Engineer: The target is a phage protein from Peptostreptococcus, and the site is a mostly helical surface. The binder is an antibody Fv.

Target sequence: MAKKNVEKKENEAVQERVEELYDKQDFIDNAKELGYERYIVVGALFDCDKDRLSKKELDNLVNKFLRK

Starting design: VH: EVQLQESGPSLVKPSQTLSLTCSVTGDSITSGIWNWIRKFPGNKLEYMGYIYSPRSIAYNPSLESRISITRDTSKNQYYLQLNSVTTEDTATYFCARLPLSGKTDYWGQGTTLTVSS VL: QAVVTQESALTTSPGETVTLTCRSSTGAVDRRYFINWVQEKPDHLFTGLIGGTSNRVPGVPARFSGSLIGDKAALTITGAQTEDEAIYFCALLYDDVFVFGGGTKLTVL

Predicted starting complex, target first:
Amino acid sequence: MAKKNVEKKENEAVQERVEELYDKQDFIDNAKELGYERYIVVGALFDCDKDRLSKKELDNLVNKFLRK
Amino acid sequence: EVQLQESGPSLVKPSQTLSLTCSVTGDSITSGIWNWIRKFPGNKLEYMGYIYSPRSIAYNPSLESRISITRDTSKNQYYLQLNSVTTEDTATYFCARLPLSGKTDYWGQGTTLTVSS
Amino acid sequence: QAVVTQESALTTSPGETVTLTCRSSTGAVDRRYFINWVQEKPDHLFTGLIGGTSNRVPGVPARFSGSLIGDKAALTITGAQTEDEAIYFCALLYDDVFVFGGGTKLTVL
Repeated sequence: MAKKNVEKKENEAVQERVEELYDKQDFIDNAKELGYERYIVVGALFDCDKDRLSKKELDNLVNKFLRK
Repeated sequence: EVQLQESGPSLVKPSQTLSLTCSVTGDSITSGIWNWIRKFPGNKLEYMGYIYSPRSIAYNPSLESRISITRDTSKNQYYLQLNSVTTEDTATYFCARLPLSGKTDYWGQGTTLTVSS
Repeated sequence: QAVVTQESALTTSPGETVTLTCRSSTGAVDRRYFINWVQEKPDHLFTGLIGGTSNRVPGVPARFSGSLIGDKAALTITGAQTEDEAIYFCALLYDDVFVFGGGTKLTVL
């Protein structure tokens, strides 16, 4: 019970941290290290209005691009 | 409405360099991934490469020693250069924007190149 | 280098359902290959049908659908029409470069 509550609270604290932001070009240049084809990262970012994104935002855009 | 049109020579001699232009109207070439594709006699397609930006260009490995794809954003054009052509490079060449999220594809009409002595 | 294989020819009739397949020599086809399907009609008229497994290109009739069936990509035409007589190519993305299949000639009689 107490151990489970501590892990939940720690996870909530991690989720409140500010995610690091990266340039679109940084994601494109490092696509293969992220496990993506470069063409797909370019396609996923095509209509994105932001100049800087978190890794989570990129992963969401790639998933949406591949599922659309 | 977006349109693509290829231009260039219809006949080139072996060992020369092929240079083709794709003129894009109706959208900016900074707003897409721009491809070169060729169709050989006998119905075989070969993907040649793409340009997204000067930093993001890819080439078919079979052509990498001979191919260059560039663009000129002020003219809204992108280009194919293929060095040291042989009769095996005889084909119809297409410029194209392949499907992207929420956007249709566009293909040029194709331009036929014959490589002959 | 990867080889992409399609049926060389298929024949169907108006109103029938036909499925074209696209196989990779490297293994099972999945969404990471960014599967494209394109149609070629006479006078070198190329039209994209599917861009990314099942994502129909805007303006393409709803009778065209893309999917994965077993280890292959598939293009299904539900209720084929005579104007669907064409050559159909699939393309798979490998290492930032597409590889086209040999094309399927669909005849609608």

Analyst: Every structure and outcome here is computed, and none is measured. Numbering is sequential along each chain; binder residues carry VH or VL, and all others are the target's. Each round mutates the parent, meaning the best design so far.

Engineer: Would a variant with VH Ile33 to Asp and VH Tyr50 to Ser beat the starting design?

Analyst: Probably not; it is predicted to fall far short. In the parent, VH Ile33 in CDR-H1 rests against Tyr39 and Val42, while VH Tyr50 in CDR-H2 touches Tyr39 and hydrogen-bonds to Arg38. The variant has no reliable placement, perhaps because small polar groups cannot cover that hydrophobic patch.

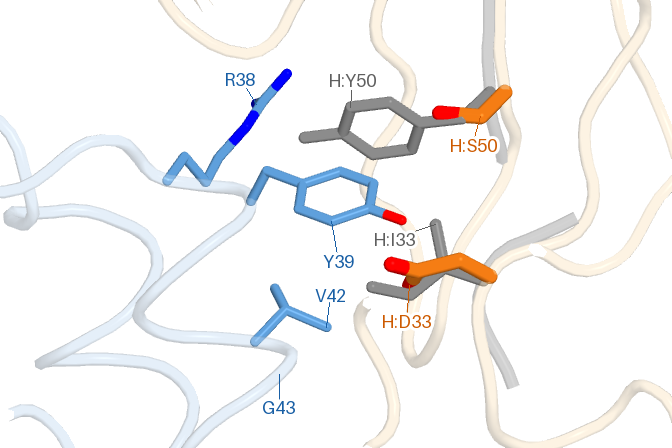
VH Ile33 to Asp and VH Tyr50 to Ser on the parent's pose, with old side chains gray, new ones orange, and target Arg38, Tyr39, Val42 and Gly43 blue. These views use one predicted model apiece and draw its polar contacts as dashes; the text counts only contacts that most of the models share.

Engineer: Does VH Tyr52 to Lys, in CDR-H2, leave binding unchanged?

Analyst: No, predicted binding drops sharply. The tyrosine lies against Ile28 and Val42, and with lysine the pose becomes uncertain. Those aliphatic side chains probably suit a ring better than a charge.

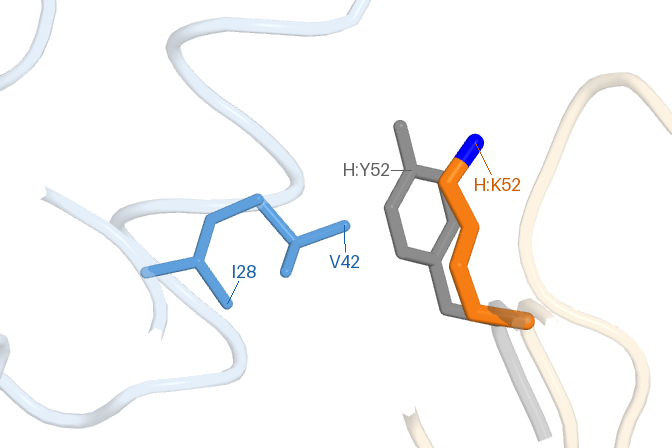
VH Tyr52 to Lys on the parent's pose, beside Ile28 and Val42.

Engineer: Take VH Gly32 to Tyr with VH Leu98 to Gly: better, worse or equivalent?

Analyst: Equivalent, as modelled. The CDR-H1 tyrosine packs against Phe46, which glycine only grazes. In CDR-H3, VH position 98 skims Tyr39 either way, and VH Pro99 gains a backbone hydrogen bond to it. The added contacts bring no net benefit, so the parent stays.

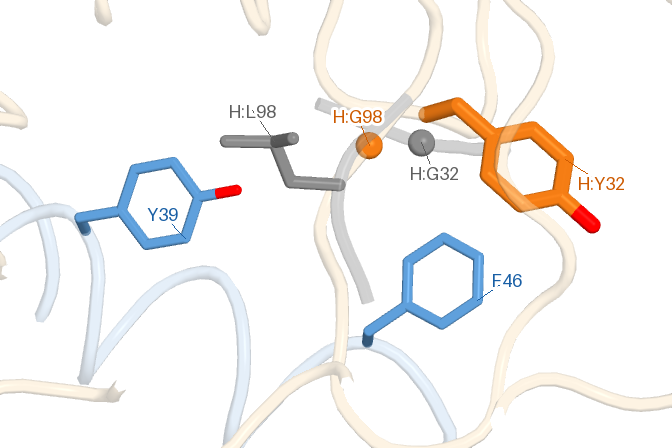
VH Gly32 to Tyr and VH Leu98 to Gly, with Tyr39 and Phe46.

Engineer: What is the effect of VL Phe98 to Leu?

Analyst: None predicted. This CDR-L3 position loses most of its contact with Tyr39, while VH Ser101 gains a hydrogen bond to the Phe65 backbone. The binder's ring seems dispensable here.

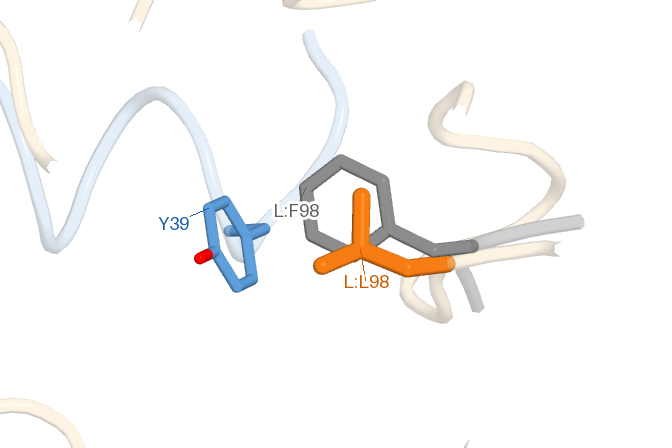
VL Phe98 to Leu, beside Tyr39.

Engineer: Would VL Phe34 to Met with VL Asp95 to Thr beat the parent?

Analyst: Probably not; they are predicted to be even. In CDR-L1, methionine keeps phenylalanine's contact with Phe65 but loses Tyr39 and Ile40. In CDR-L3, threonine retains the backbone hydrogen bond to Glu37 and removes a negative charge beside it. Loss and relief may cancel.

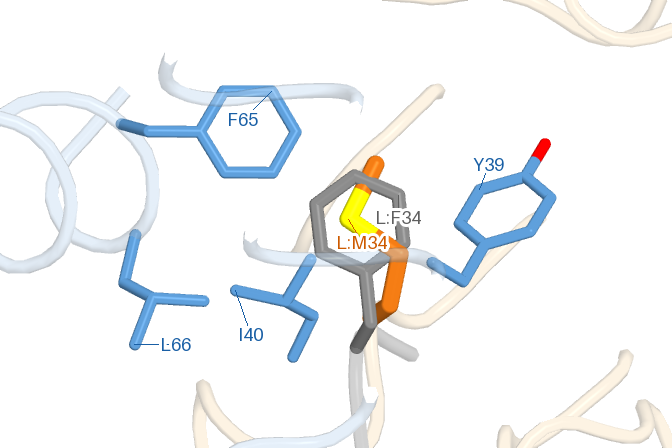
VL Phe34 to Met, with Tyr39, Ile40, Phe65 and Leu66.

Engineer: Is binding unchanged by VH Ser31 to Asp, VH Gly32 to Gln and VL Leu93 to Asp?

Analyst: No, computed binding falls steeply. VL Leu93 in CDR-L3 nestles against Glu37, Tyr39 and Ile40; aspartate gives up that packing and puts a like charge near Glu37. Both VH positions also lose their faint touch on Phe46. The leucine swap is the likeliest cause, though it is not isolated.

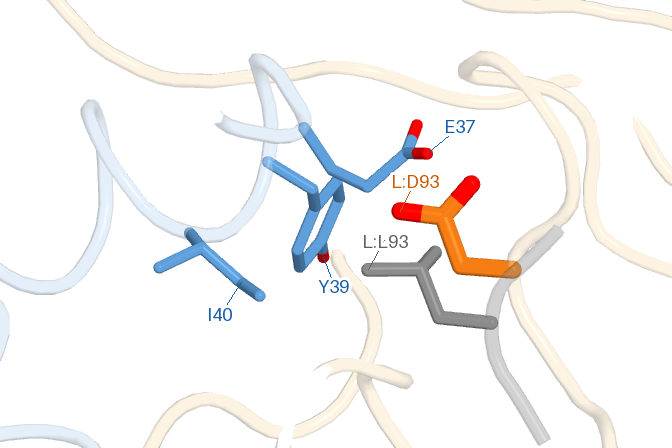
VL Leu93 to Asp, with Glu37, Tyr39 and Ile40.

Engineer: How do VH Arg55 to Glu, VH Leu100 to Phe and VL Asp96 to Asn rate together?

Analyst: As a worse binder, by prediction. Two salt bridges disappear: VH Arg55 in CDR-H2 with Asp29, and VL Asp96 in CDR-L3 with Arg38. Asparagine still hydrogen-bonds to the target backbone, and the CDR-H3 phenylalanine reaches Gly43 as well as Phe46, but that apparently cannot replace the paired charges.

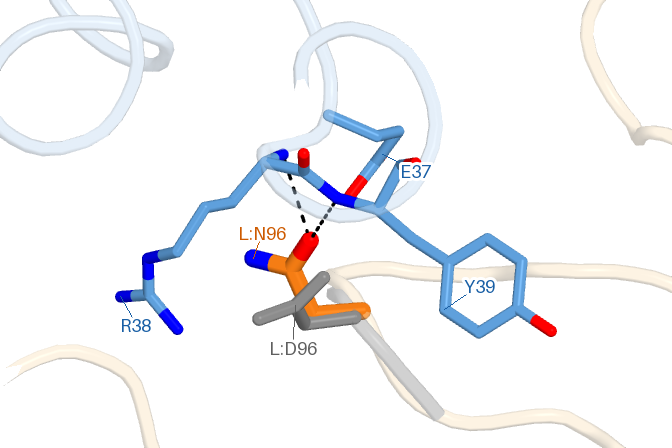
VL Asp96 to Asn, with Glu37, Arg38 and Tyr39.

Engineer: Briefly, what follows from VH Ile33 to Asp with VH Pro99 to His?

Analyst: A large predicted decline. The parent's isoleucine covers Tyr39 and Val42, its CDR-H3 proline brushes Tyr39, and the variant cannot be placed with confidence. Both variants with VH Asp33 fare badly, suggesting that charge is unwelcome there, although each carries a second mutation.

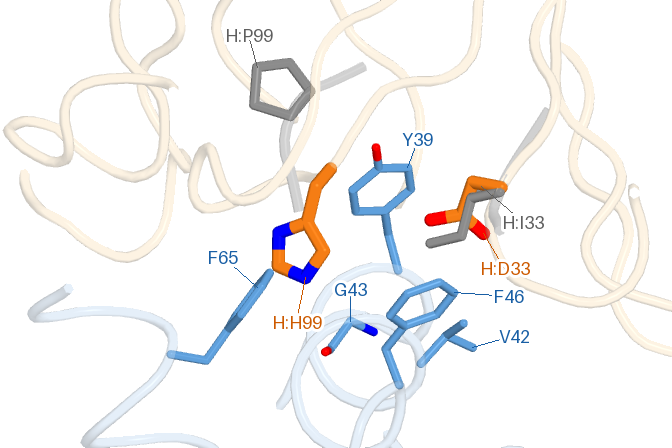
VH Ile33 to Asp and VH Pro99 to His on the parent's pose, with Tyr39, Val42, Gly43, Phe46 and Phe65.

Engineer: If built, would VH Ile57 to Thr with VH Lys103 to His outdo the parent?

Analyst: Most likely yes, the prediction says, and both carry forward. In CDR-H3, lysine only packs against Phe46; histidine keeps that and adds packing and a hydrogen bond with Asp47. A polar ring plausibly suits this aromatic and acidic pair. The CDR-H2 threonine preserves the backbone hydrogen bond to Arg38 and may also contribute.

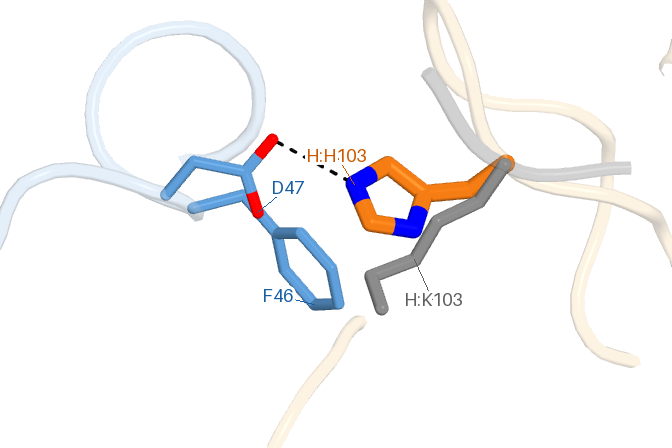
VH Lys103 to His, with Phe46 and Asp47.

Engineer: Does VH Ser56 to Thr leave binding as it is?

Analyst: No, predicted binding goes up, making this the parent. The CDR-H2 hydroxyl still bonds to Gln25, and the added methyl probably explains new packing against Ile28. VH Arg55 also settles against Gln25, while VH Tyr50 loses its hydrogen bond to Arg38.

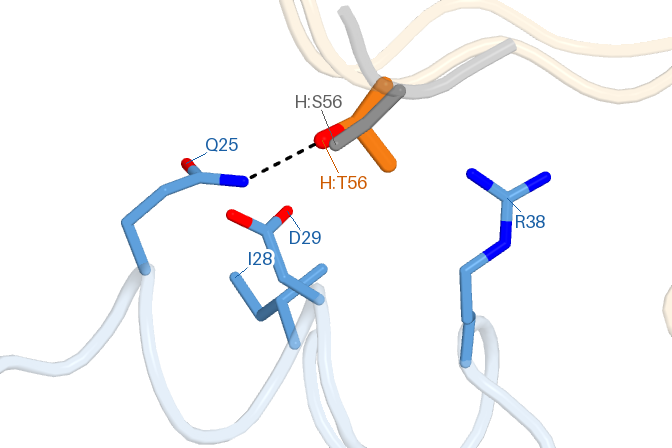
VH Ser56 to Thr, with Gln25, Ile28, Asp29 and Arg38.

Engineer: Is VL Ile35 to Val better, worse or equivalent?

Analyst: Equivalent in the prediction. Neither side chain at this CDR-L1 position makes lasting contact with the target, and isoleucine stays.

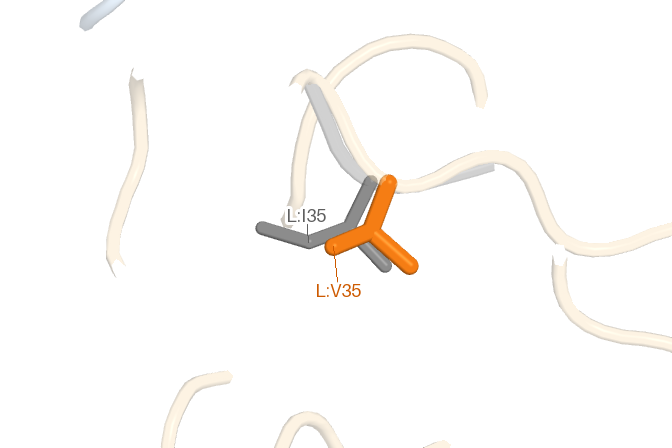
VL Ile35 to Val, with no target residue near enough to draw.

Engineer: Sum up VH Tyr52 to Arg, VH Thr57 to Val and VH Leu100 to Ile.

Analyst: A steep computed decline. Arginine keeps Val42 and hydrogen-bonds to Gln25, but Ile28 loses contact with both this position and VH Thr56. Valine retains the backbone bond to Arg38, and isoleucine adds Gly43 to the Phe46 and Phe65 contacts. Uncovering Ile28 may be the main cost.

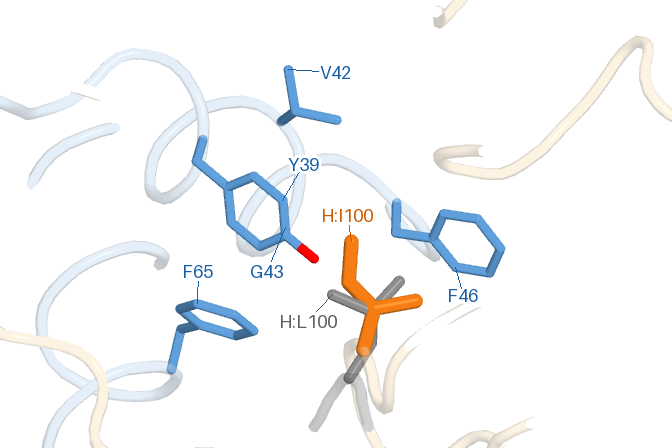
VH Leu100 to Ile, with Tyr39, Val42, Gly43, Phe46 and Phe65.

Engineer: Would VH Arg55 to Lys, VH Thr57 to Tyr and VL Gly52 to Glu beat the parent?

Analyst: Probably not; the variant is expected to fall short. Lysine, though positive, loses the Asp29 salt bridge, perhaps for lack of arginine's reach. Tyrosine keeps the backbone bond to Arg38, and the CDR-L2 glutamate gains contact with Phe65. Elsewhere, VH Tyr52 leaves Ile28 and VL Asn55 loses its bond to the Lys68 backbone, so the cause may be shared.

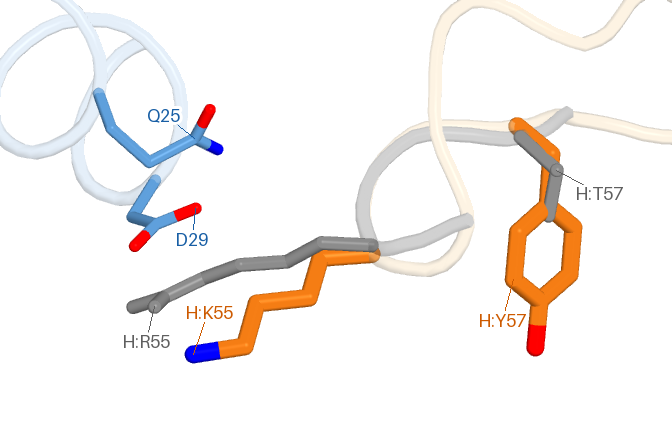
VH Arg55 to Lys and VH Thr57 to Tyr, with Gln25 and Asp29.

Engineer: Do VH Tyr52 to Ser and VH His103 to Met leave binding unchanged?

Analyst: No, modelled binding goes down. Serine loses Ile28 and scarcely reaches Val42. Methionine keeps Phe46 but gives up the packing and hydrogen bond with Asp47. Either loss could account for it.

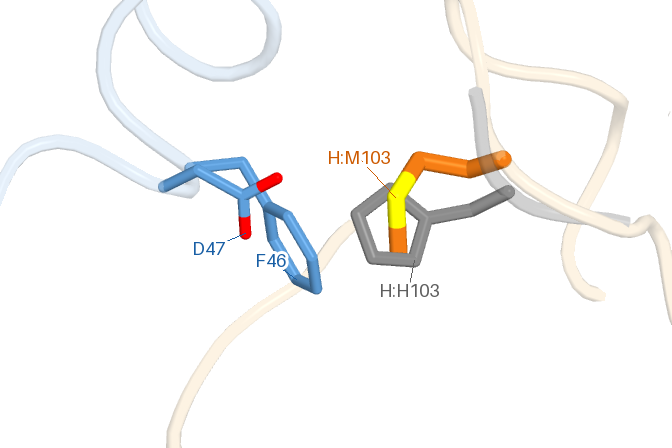
VH His103 to Met, with Phe46 and Asp47.

Engineer: Evaluate VH Tyr50 to Ser, VH Tyr52 to Glu and VL Phe34 to Asp.

Analyst: A far worse binder, by prediction. In the parent these three rings together cover Ile28, Tyr39, Ile40, Val42 and Phe65. No dependable pose emerges without them, probably because a serine and two acids match that nonpolar surface poorly.

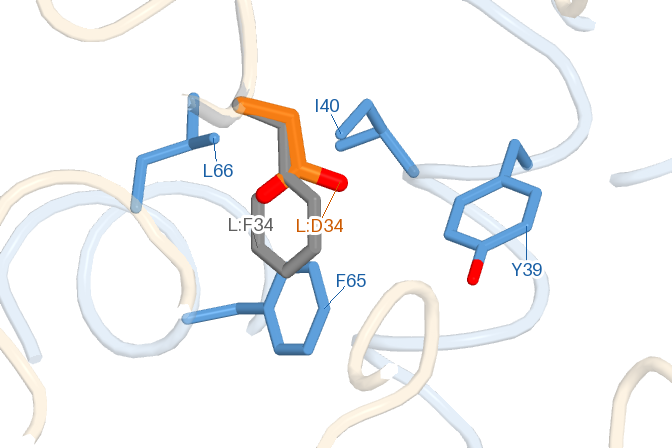
VL Phe34 to Asp on the parent's pose, with Tyr39, Ile40, Phe65 and Leu66.

Engineer: What comes of VH Gly32 to Ser, VH His103 to Phe and VL Tyr33 to Asn?

Analyst: Decline, as computed. Phenylalanine lacks histidine's hydrogen-bonding nitrogens and holds neither Asp47 nor Phe46, so a ring alone seems insufficient. VH Tyr52 also slips off Ile28. VH position 32 still only grazes Phe46, and VL position 33 in CDR-L1 has no stable contact either way.

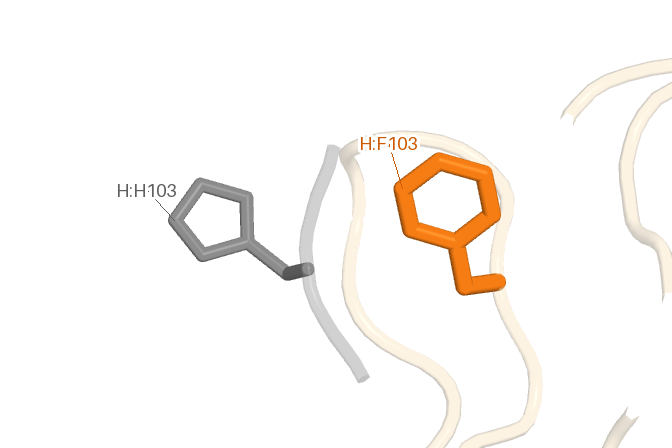
VH His103 to Phe, with the parent laid onto the variant's pose and no target residue near enough to draw.

Engineer: Would VH Ser53 to Asn, VH Ala58 to Ser and VL Arg31 to Tyr beat the parent?

Analyst: Most likely yes; predicted binding improves, and all three are kept. In CDR-L1, tyrosine maintains contact with Leu66 and replaces a like-charge encounter with Arg67 by a hydrogen bond. In CDR-H2, asparagine turns a faint touch on Gln25 into a hydrogen bond, while VH position 58 still just brushes Arg38. Both new bonds and the reduced repulsion could contribute.

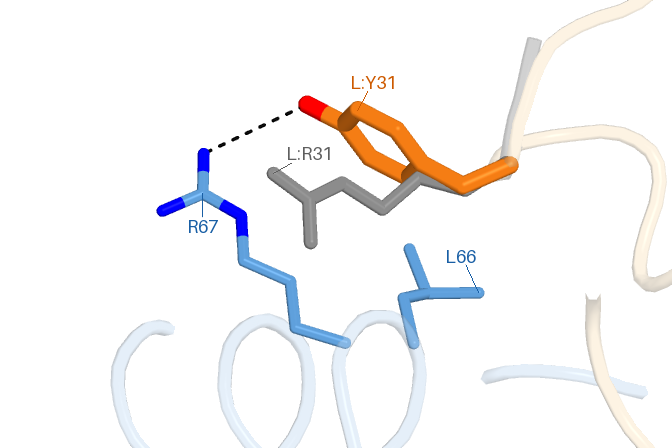
VL Arg31 to Tyr, with Leu66 and Arg67.

Engineer: Does VL Phe34 to Tyr leave binding unchanged?

Analyst: Yes, predicted binding is about the same, so phenylalanine stays. Either ring covers Tyr39, Ile40 and Phe65. The hydroxyl adds no bond to the target, and VH His103 loses its packing against Asp47.

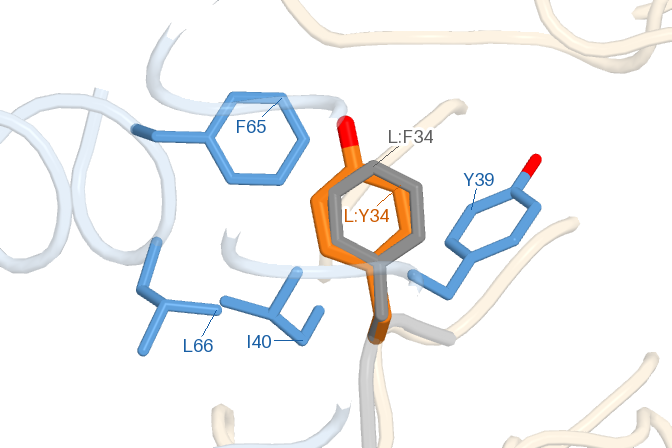
VL Phe34 to Tyr, with Tyr39, Ile40, Phe65 and Leu66.

Engineer: Which design is best overall?

Analyst: The one carrying VH Asn53, VH Thr56, VH Thr57, VH Ser58, VH His103 and VL Tyr31. It is predicted to bind far better than the start, with a confidently modelled interface.

Final design: VH: EVQLQESGPSLVKPSQTLSLTCSVTGDSITSGIWNWIRKFPGNKLEYMGYIYNPRTTSYNPSLESRISITRDTSKNQYYLQLNSVTTEDTATYFCARLPLSGHTDYWGQGTTLTVSS VL: QAVVTQESALTTSPGETVTLTCRSSTGAVDYRYFINWVQEKPDHLFTGLIGGTSNRVPGVPARFSGSLIGDKAALTITGAQTEDEAIYFCALLYDDVFVFGGGTKLTVL

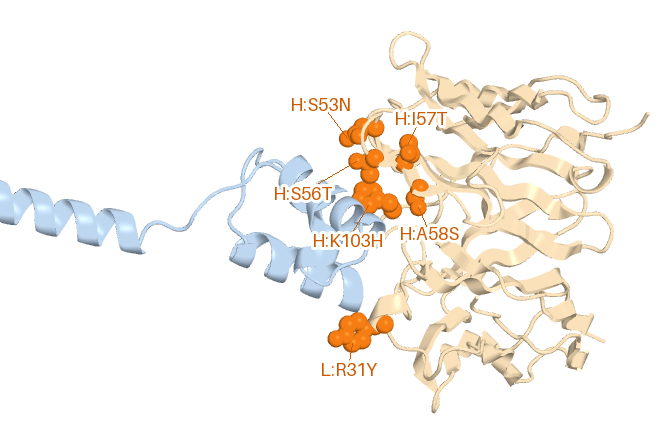
The whole final complex, with the target pale blue, the binder pale orange, and side chains that differ from the start as orange spheres.

Engineer: What does this target want from a binder?

Analyst: The predictions favor hydrophobic cover over Ile28, Tyr39, Ile40, Val42, Phe46 and Phe65. That comes from aliphatic VH Ile33, VH Leu100 and VL Leu93, and aromatic VH Tyr50, VH Tyr52 and VL Phe34. The case for VH Tyr52 is clearest, since every variant replacing it fares worse, whereas VL positions 34 and 98 tolerate some other largely nonpolar side chains.

Around that core, they favor matched polar partners: VH Arg55 with Asp29, VL Asp96 with Arg38, VH His103 with Asp47, VL Tyr31 with Arg67, and VH Asn53 with Gln25. VH Thr56, which both bonds to Gln25 and packs against Ile28, is the only gain traced to a single mutation.

They argue against putting charges into the hydrophobic core, shrinking VH Tyr52, breaking the salt bridges, or replacing VH His103 with a side chain that cannot hydrogen-bond to Asp47.